Binder design against a Bacteroidota RNA-binding S4 domain-containing protein

Target sequence: MRIDKYLWCVRLFKTRSLASNEVKNERVLIDDEPVKASRELKPGDEFTVKYHGYSRSFKVLDIPKSRVGAKLVPDLLEETTPADEIDKQEFLRMARSLQRDRGTGRPTKRERRDLDRLRGES

Starting binder sequence: SDPELKKLLRLAERIVESARENISKFSVEFLEKEYREMRSILVDIFEDNEKYKETYLQILRNHEKVIEEAAQ

Computed backbone of the complex, before any changes:
Amino acid sequence: MRIDKYLWCVRLFKTRSLASNEVKNERVLIDDEPVKASRELKPGDEFTVKYHGYSRSFKVLDIPKSRVGAKLVPDLLEETTPADEIDKQEFLRMARSLQRDRGTGRPTKRERRDLDRLRGES
Amino acid sequence: SDPELKKLLRLAERIVESARENISKFSVEFLEKEYREMRSILVDIFEDNEKYKETYLQILRNHEKVIEEAAQ
Repeated sequence: MRIDKYLWCVRLFKTRSLASNEVKNERVLIDDEPVKASRELKPGDEFTVKYHGYSRSFKVLDIPKSRVGAKLVPDLLEETTPADEIDKQEFLRMARSLQRDRGTGRPTKRERRDLDRLRGES
Repeated sequence: SDPELKKLLRLAERIVESARENISKFSVEFLEKEYREMRSILVDIFEDNEKYKETYLQILRNHEKVIEEAAQ
């Protein structure tokens, strides 16, 4: 199965078009190298998907015939993301949640002066 | 909430520690990009938080030290 179709079938991306675009934008890697969307996957293959600020790594367990329901995904795909990338993912997730709770204010004059003090205190 | 703020700081500390332990795997440019992203987030969240001011500033100083070590 082509990797772009596989990514959609295992629900890593909501649409085939989105999955295809992420591969074309070199955000899907095997052995640290970007792959073509037509790359054929087989059980035992490992790949990495790059997101903003973090990445996720996976092992192919099996190849489905078509897009599956979420409860079947664990039979097809194992997440092998390293612990440091898991920490980064969680850091960014929590940061976005905490920033959303504070609202989306613009920078203030005080905020700019505080940044300048931080740089001067090291 | 306060428990979430503490957990965020612990995650930041672990990220910096991992960068130090794996310093030879990263370019200075990559570490600088990671530092700028973390700094932006921590300043935004903690700008008016006197309780955690010293803590997040120390995390950022430790990240700067990792960059300095990578640059030698």

All structures and binding outcomes here are computed predictions, and none has been checked by measurement.

With valine 43 to threonine and glutamate 64 to lysine, predicted affinity stays about where it was. Neither binder position, in helices 2 and 3 respectively, holds a steady target contact before or after. The starting binder remains the reference, the best design so far.

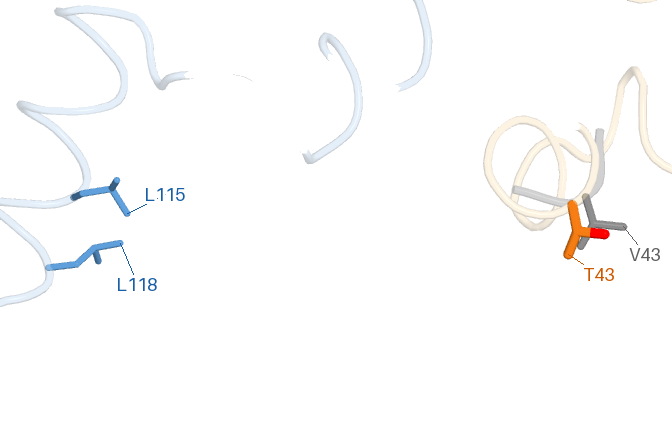
Valine 43 to threonine near target Leu115 and Leu118, with the old side chain gray, the new one orange and target residues blue. Throughout, dashed lines are the polar contacts of just the one model drawn; only those that persist from model to model count as bonds in the text.

For serine 18 to threonine and glutamate 47 to glutamine, the predicted binding outlook is negative. In helix 1, Thr18 packs against target Asp84, which serine only grazed, and the loop residue Gln47 newly reaches target Arg110. These added contacts do not explain the decline, and both changes are dropped.

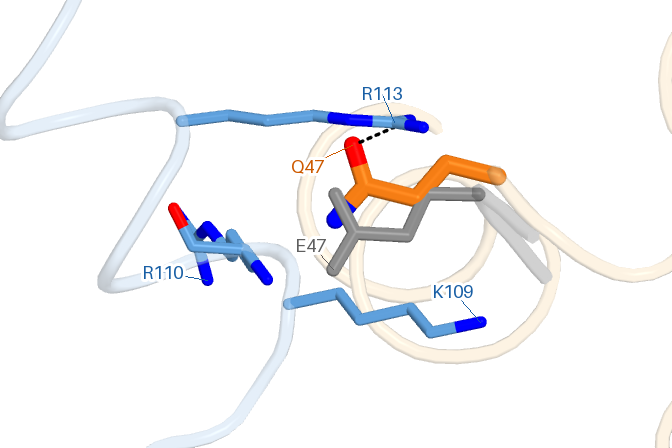
Glutamate 47 to glutamine beside target Lys109, Arg110 and Arg113.

Glutamate 4 to lysine with glutamate 37 to methionine merits a look because it improves predicted binding. In helix 1, Lys4 still lies against target Met94 and Leu98, but replaces a like-charge encounter with target Asp101 with a salt bridge. In helix 2, Glu37 only brushed target Leu92, whereas Met37 packs against target Lys88, Phe91 and Leu92. Better charge matching and greasier packing could both contribute. This design becomes the reference.

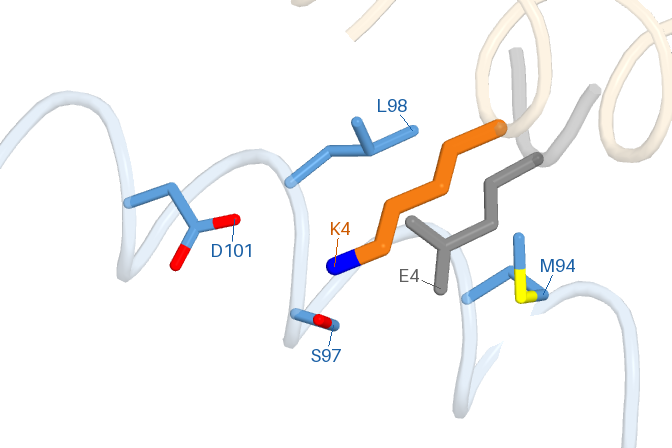
Glutamate 4 to lysine with target Met94, Leu98 and Asp101.

Relative to the reference, methionine 37 to serine with glutamate 47 to isoleucine is predicted to bind better. Ser37 gives up the methionine's packing, and Ile47 makes no steady target contact. The binder shifts and Lys4 loses its salt bridge, so the contacts leave the gain unexplained. Both changes carry forward into the new reference.

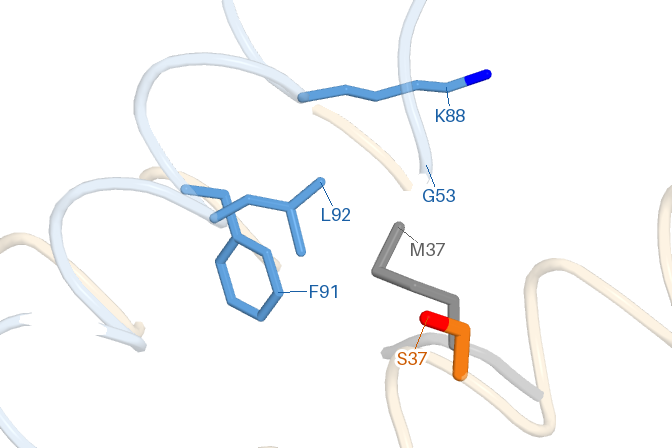
Methionine 37 to serine near target Lys88, Phe91 and Leu92.

With leucine 42 to lysine and aspartate 44 to serine, both in helix 2, predicted affinity falls sharply. The binder shifts, and position 42 leaves target Phe91 for target Gln99. Ser44 loses the aspartate's hydrogen bonds to target Gln99 and Arg102, along with its salt bridge to that arginine. Losing both a hydrophobic contact and a polar anchor plausibly explains the drop. The reference stands.

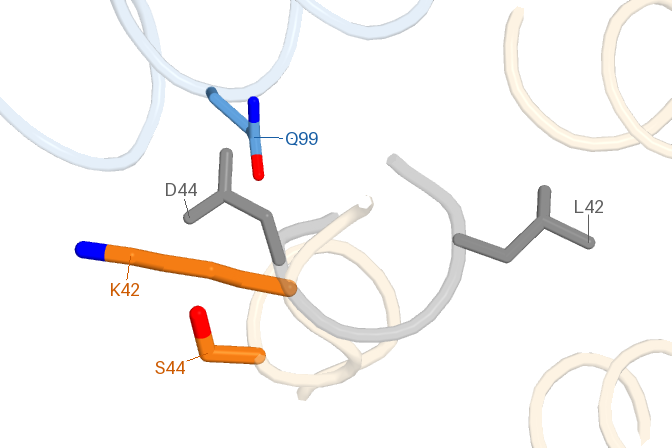
Leucine 42 to lysine and aspartate 44 to serine, with target Gln99.

For leucine 11 to glutamine and phenylalanine 30 to tyrosine, the computed outlook is unfavorable. In helix 1, Gln11 keeps the leucine's contacts with target Glu90 and Phe91 and adds hydrogen bonds to target Asp87. Tyr30 hydrogen-bonds to target Glu85 and Lys88, where phenylalanine hardly made contact. However, binder Lys7 loses its salt bridge to target Glu90, and a polar amide may suit the aromatic ring less well than leucine. Neither change is kept.

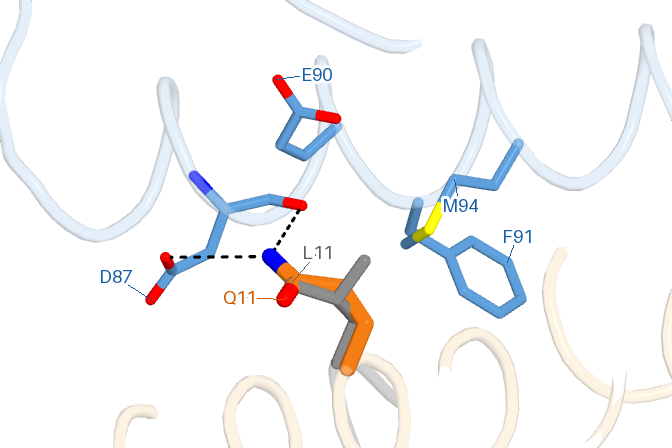
Leucine 11 to glutamine among target Asp87, Glu90, Phe91 and Met94.

Leucine 11 to valine with alanine 12 to glutamate is notable because it severely impairs predicted binding. Both original helix 1 residues rest on target Phe91, and the variant cannot be placed reliably on the target. A shorter side chain at 11 and a larger, charged one at 12 may spoil the fit around the ring. The reference is unchanged.

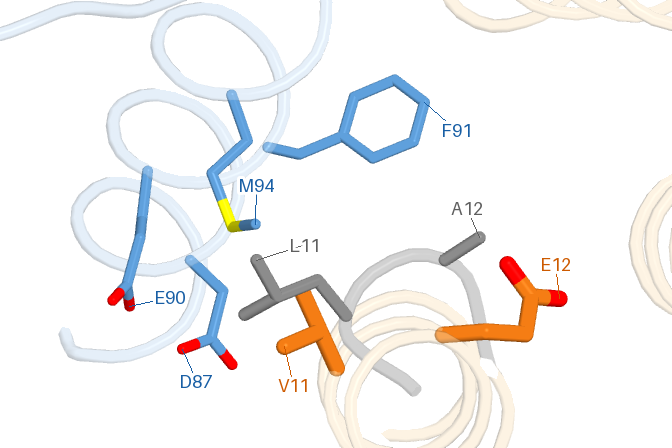
Leucine 11 to valine and alanine 12 to glutamate, overlaid on the earlier pose by target Glu90 and Phe91.

Compared with the reference, arginine 14 to histidine with aspartate 44 to phenylalanine is expected to bind worse. In helix 1, His14 scarcely reaches target Asp87, the arginine's salt-bridge partner. Phe44 lies against target Gln99 and keeps a backbone hydrogen bond with target Arg102, but cannot pair with its charge. The two lost salt bridges are a likely cause, and both changes are discarded.

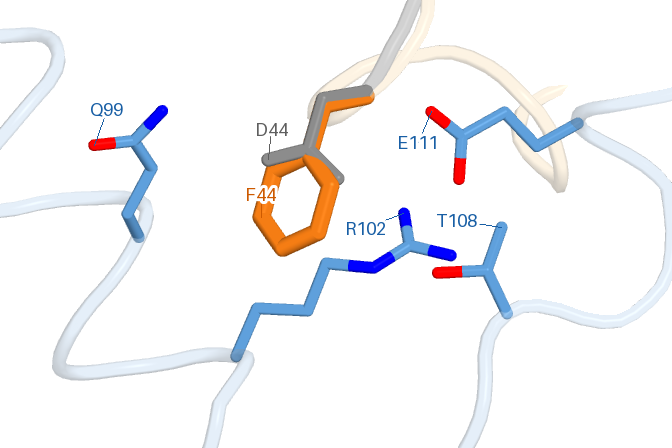
Aspartate 44 to phenylalanine near target Gln99 and Arg102.

With arginine 14 to serine and isoleucine 41 to tyrosine, predicted affinity falls. Ser14 offers target Asp87 a hydrogen bond in place of a salt bridge. In helix 2, Tyr41 extends beyond the isoleucine's partner, target Phe91, to Leu92, Ala95, Arg96 and Gln99. Meanwhile binder Lys4 and Leu8 lose target Leu98, suggesting that the bulky ring may disturb packing elsewhere. The reference holds.

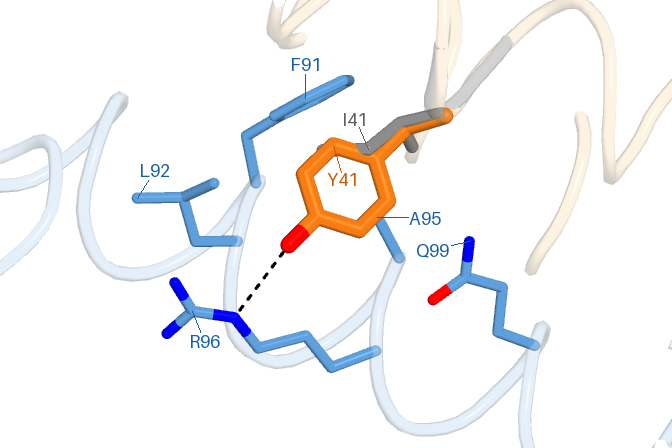
Isoleucine 41 to tyrosine against target Phe91, Leu92, Ala95, Arg96 and Gln99.

For asparagine 49 to serine and glutamate 54 to lysine, the predicted outlook is neutral. These loop and helix 3 positions have no lasting target contact in either form, which probably explains their tolerance. Neither change is adopted.

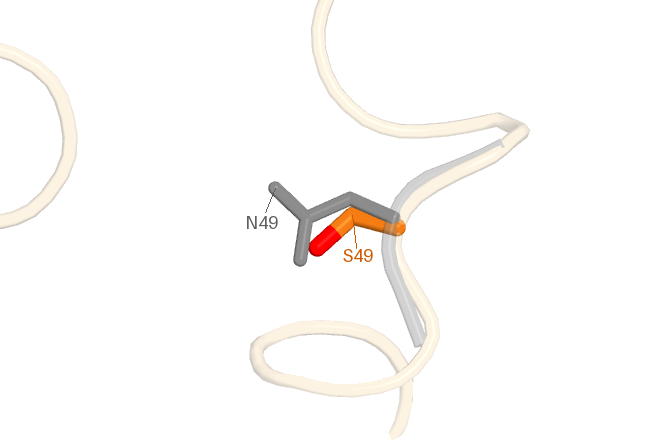
Asparagine 49 to serine, with no target residue close enough to draw.

Lysine 4 to aspartate with glutamate 34 to lysine deserves attention because it greatly weakens predicted binding. The short Asp4 nearly loses touch with target Met94 and Leu98. In helix 2, Lys34 finds salt bridges to target Asp84 and Glu85, but puts a positive charge beside target Lys88, the glutamate's former partner. Lost packing and repulsion may outweigh the new pairs. The reference stays.

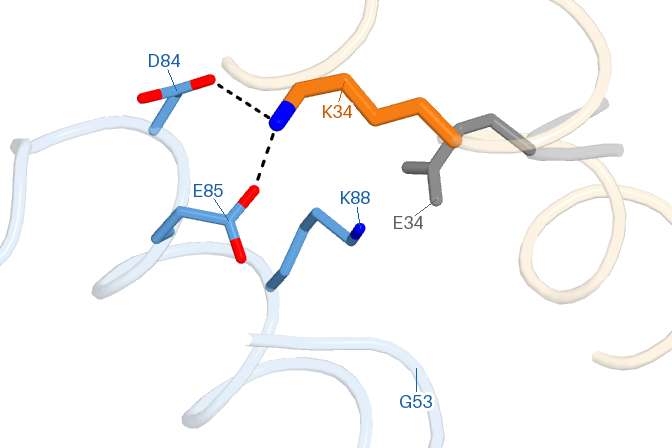
Glutamate 34 to lysine with target Asp84, Glu85 and Lys88.

Against the reference, leucine 11 to glutamine with arginine 14 to tyrosine is predicted to bind far worse. No dependable binding position emerges. The design with Gln11 and Arg14 still had one, so giving up the salt bridge to target Asp87 may compound the loss of leucine on target Phe91. Both changes are dropped.

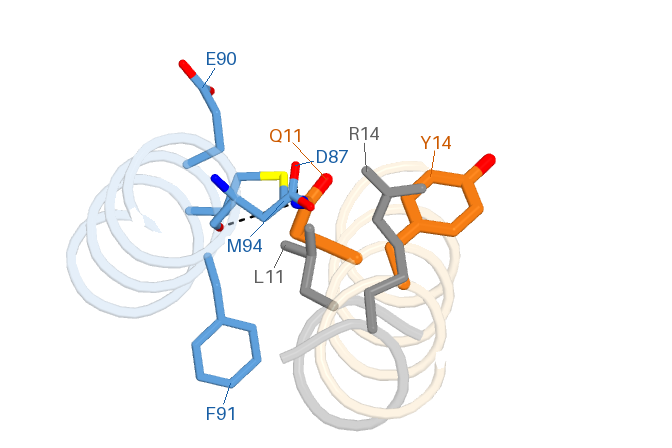
Leucine 11 to glutamine and arginine 14 to tyrosine near target Asp87, Glu90 and Phe91.

With isoleucine 15 to histidine and glutamate 34 to aspartate, predicted affinity drops steeply, and the binder's placement becomes uncertain. In the reference, which is retained, Ile15 of helix 1 fits against target Asp87, Lys88 and Phe91, while Glu34 pairs with that lysine. A polar ring may fit poorly there, and aspartate may be too short for the bridge.

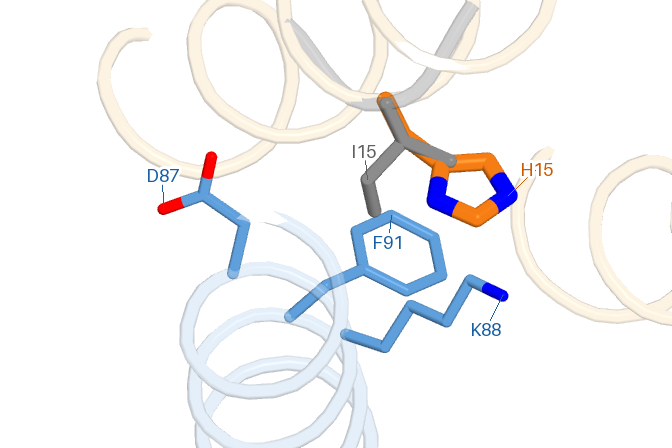
Isoleucine 15 to histidine, overlaid on the earlier pose by target Asp87, Lys88 and Phe91.

For arginine 14 to alanine and isoleucine 45 to methionine, the computed outlook is negative. Ala14 cannot form the bridge to target Asp87. In helix 2, Met45 keeps target Leu98 and Gln99 and leans on Arg102, but loses target Ala95 and the backbone hydrogen bond with Arg102. Either change could be responsible, and neither is kept.

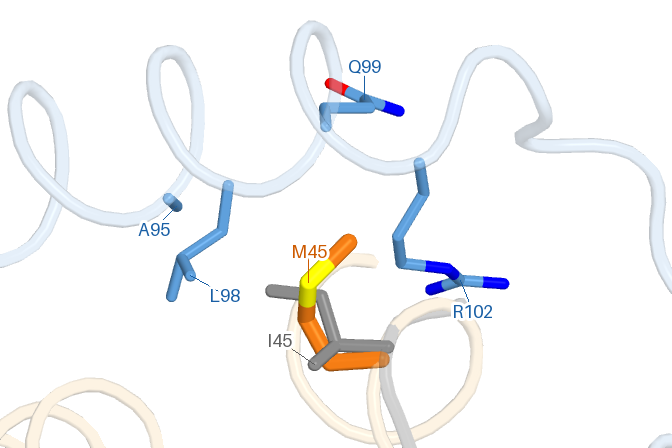
Isoleucine 45 to methionine with target Ala95, Leu98, Gln99 and Arg102.

Leucine 42 to isoleucine with isoleucine 45 to valine is of interest because it hardly moves predicted binding. Ile42 only skims target Phe91. Val45 loses target Ala95 but keeps Leu98, Gln99 and the backbone hydrogen bond with Arg102. Binder Lys4 regains its salt bridge, perhaps offsetting the thinner packing. The reference is unchanged.

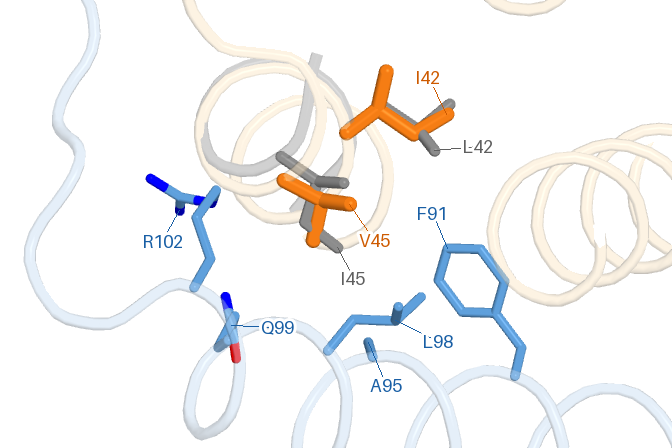
Leucine 42 to isoleucine and isoleucine 45 to valine near target Phe91, Leu98 and Gln99.

Relative to the reference, phenylalanine 26 to histidine with serine 37 to methionine is expected to bind better. The loop residue His26 gives up a faint contact with target Asp84. Met37 reaches target His52, Gly53 and Leu92, where serine held nothing. This packing may help, although an earlier design improved while losing Met37, so its value seems to depend on context. Both changes are kept.

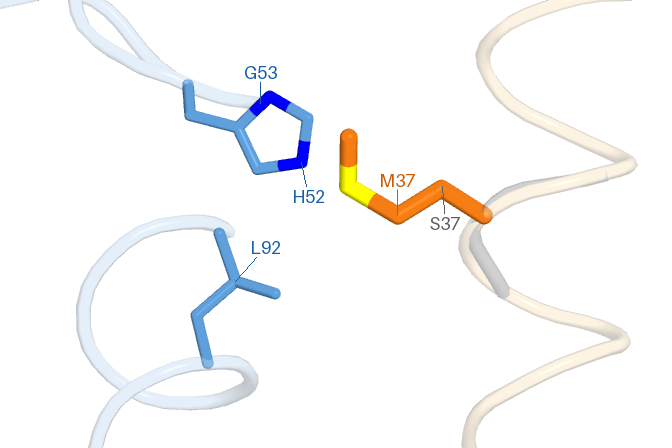
Serine 37 to methionine against target His52, Gly53 and Leu92.

That design is the best overall and is predicted to bind far better than the start, with a confidently modelled interface. It differs from the start by Lys4, His26, Met37 and Ile47.

Final binder sequence: SDPKLKKLLRLAERIVESARENISKHSVEFLEKEYRMMRSILVDIFIDNEKYKETYLQILRNHEKVIEEAAQ

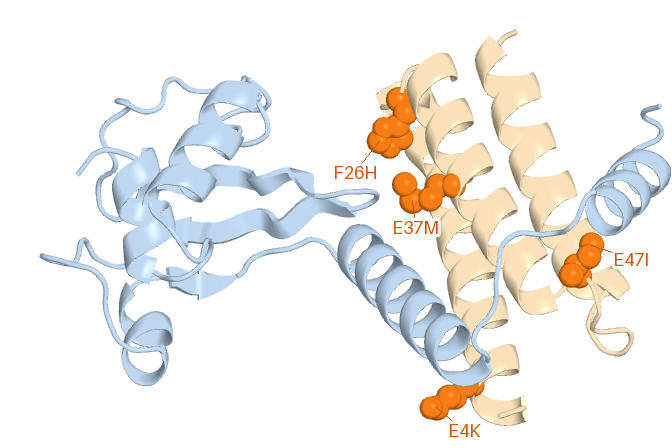
The final complex, with the target pale blue, the binder pale orange and the changed side chains as orange spheres.

The predictions favor a hydrophobic face on binder helices 1 and 2. Binder Leu11, Ile15, Ile41, Leu42 and the small Ala12 surround target Phe91, while Leu5, Leu8 and Ile45 extend the packing toward target Leu98. Binder position 45 tolerates valine alongside Ile42, and methionine at 37 can reach target Leu92.

Around that face, the models favor matched charges: binder Lys4 with target Asp101, Lys7 with Glu90, Arg14 with Asp87 and Glu34 with Lys88, plus binder Asp44 near target Gln99 and Arg102. They argue against polar or charged replacements around target Phe91, and against replacing binder Arg14, Glu34 or Asp44, even when new contacts appear. Because every change was tested with a partner, these single-position preferences remain inferences.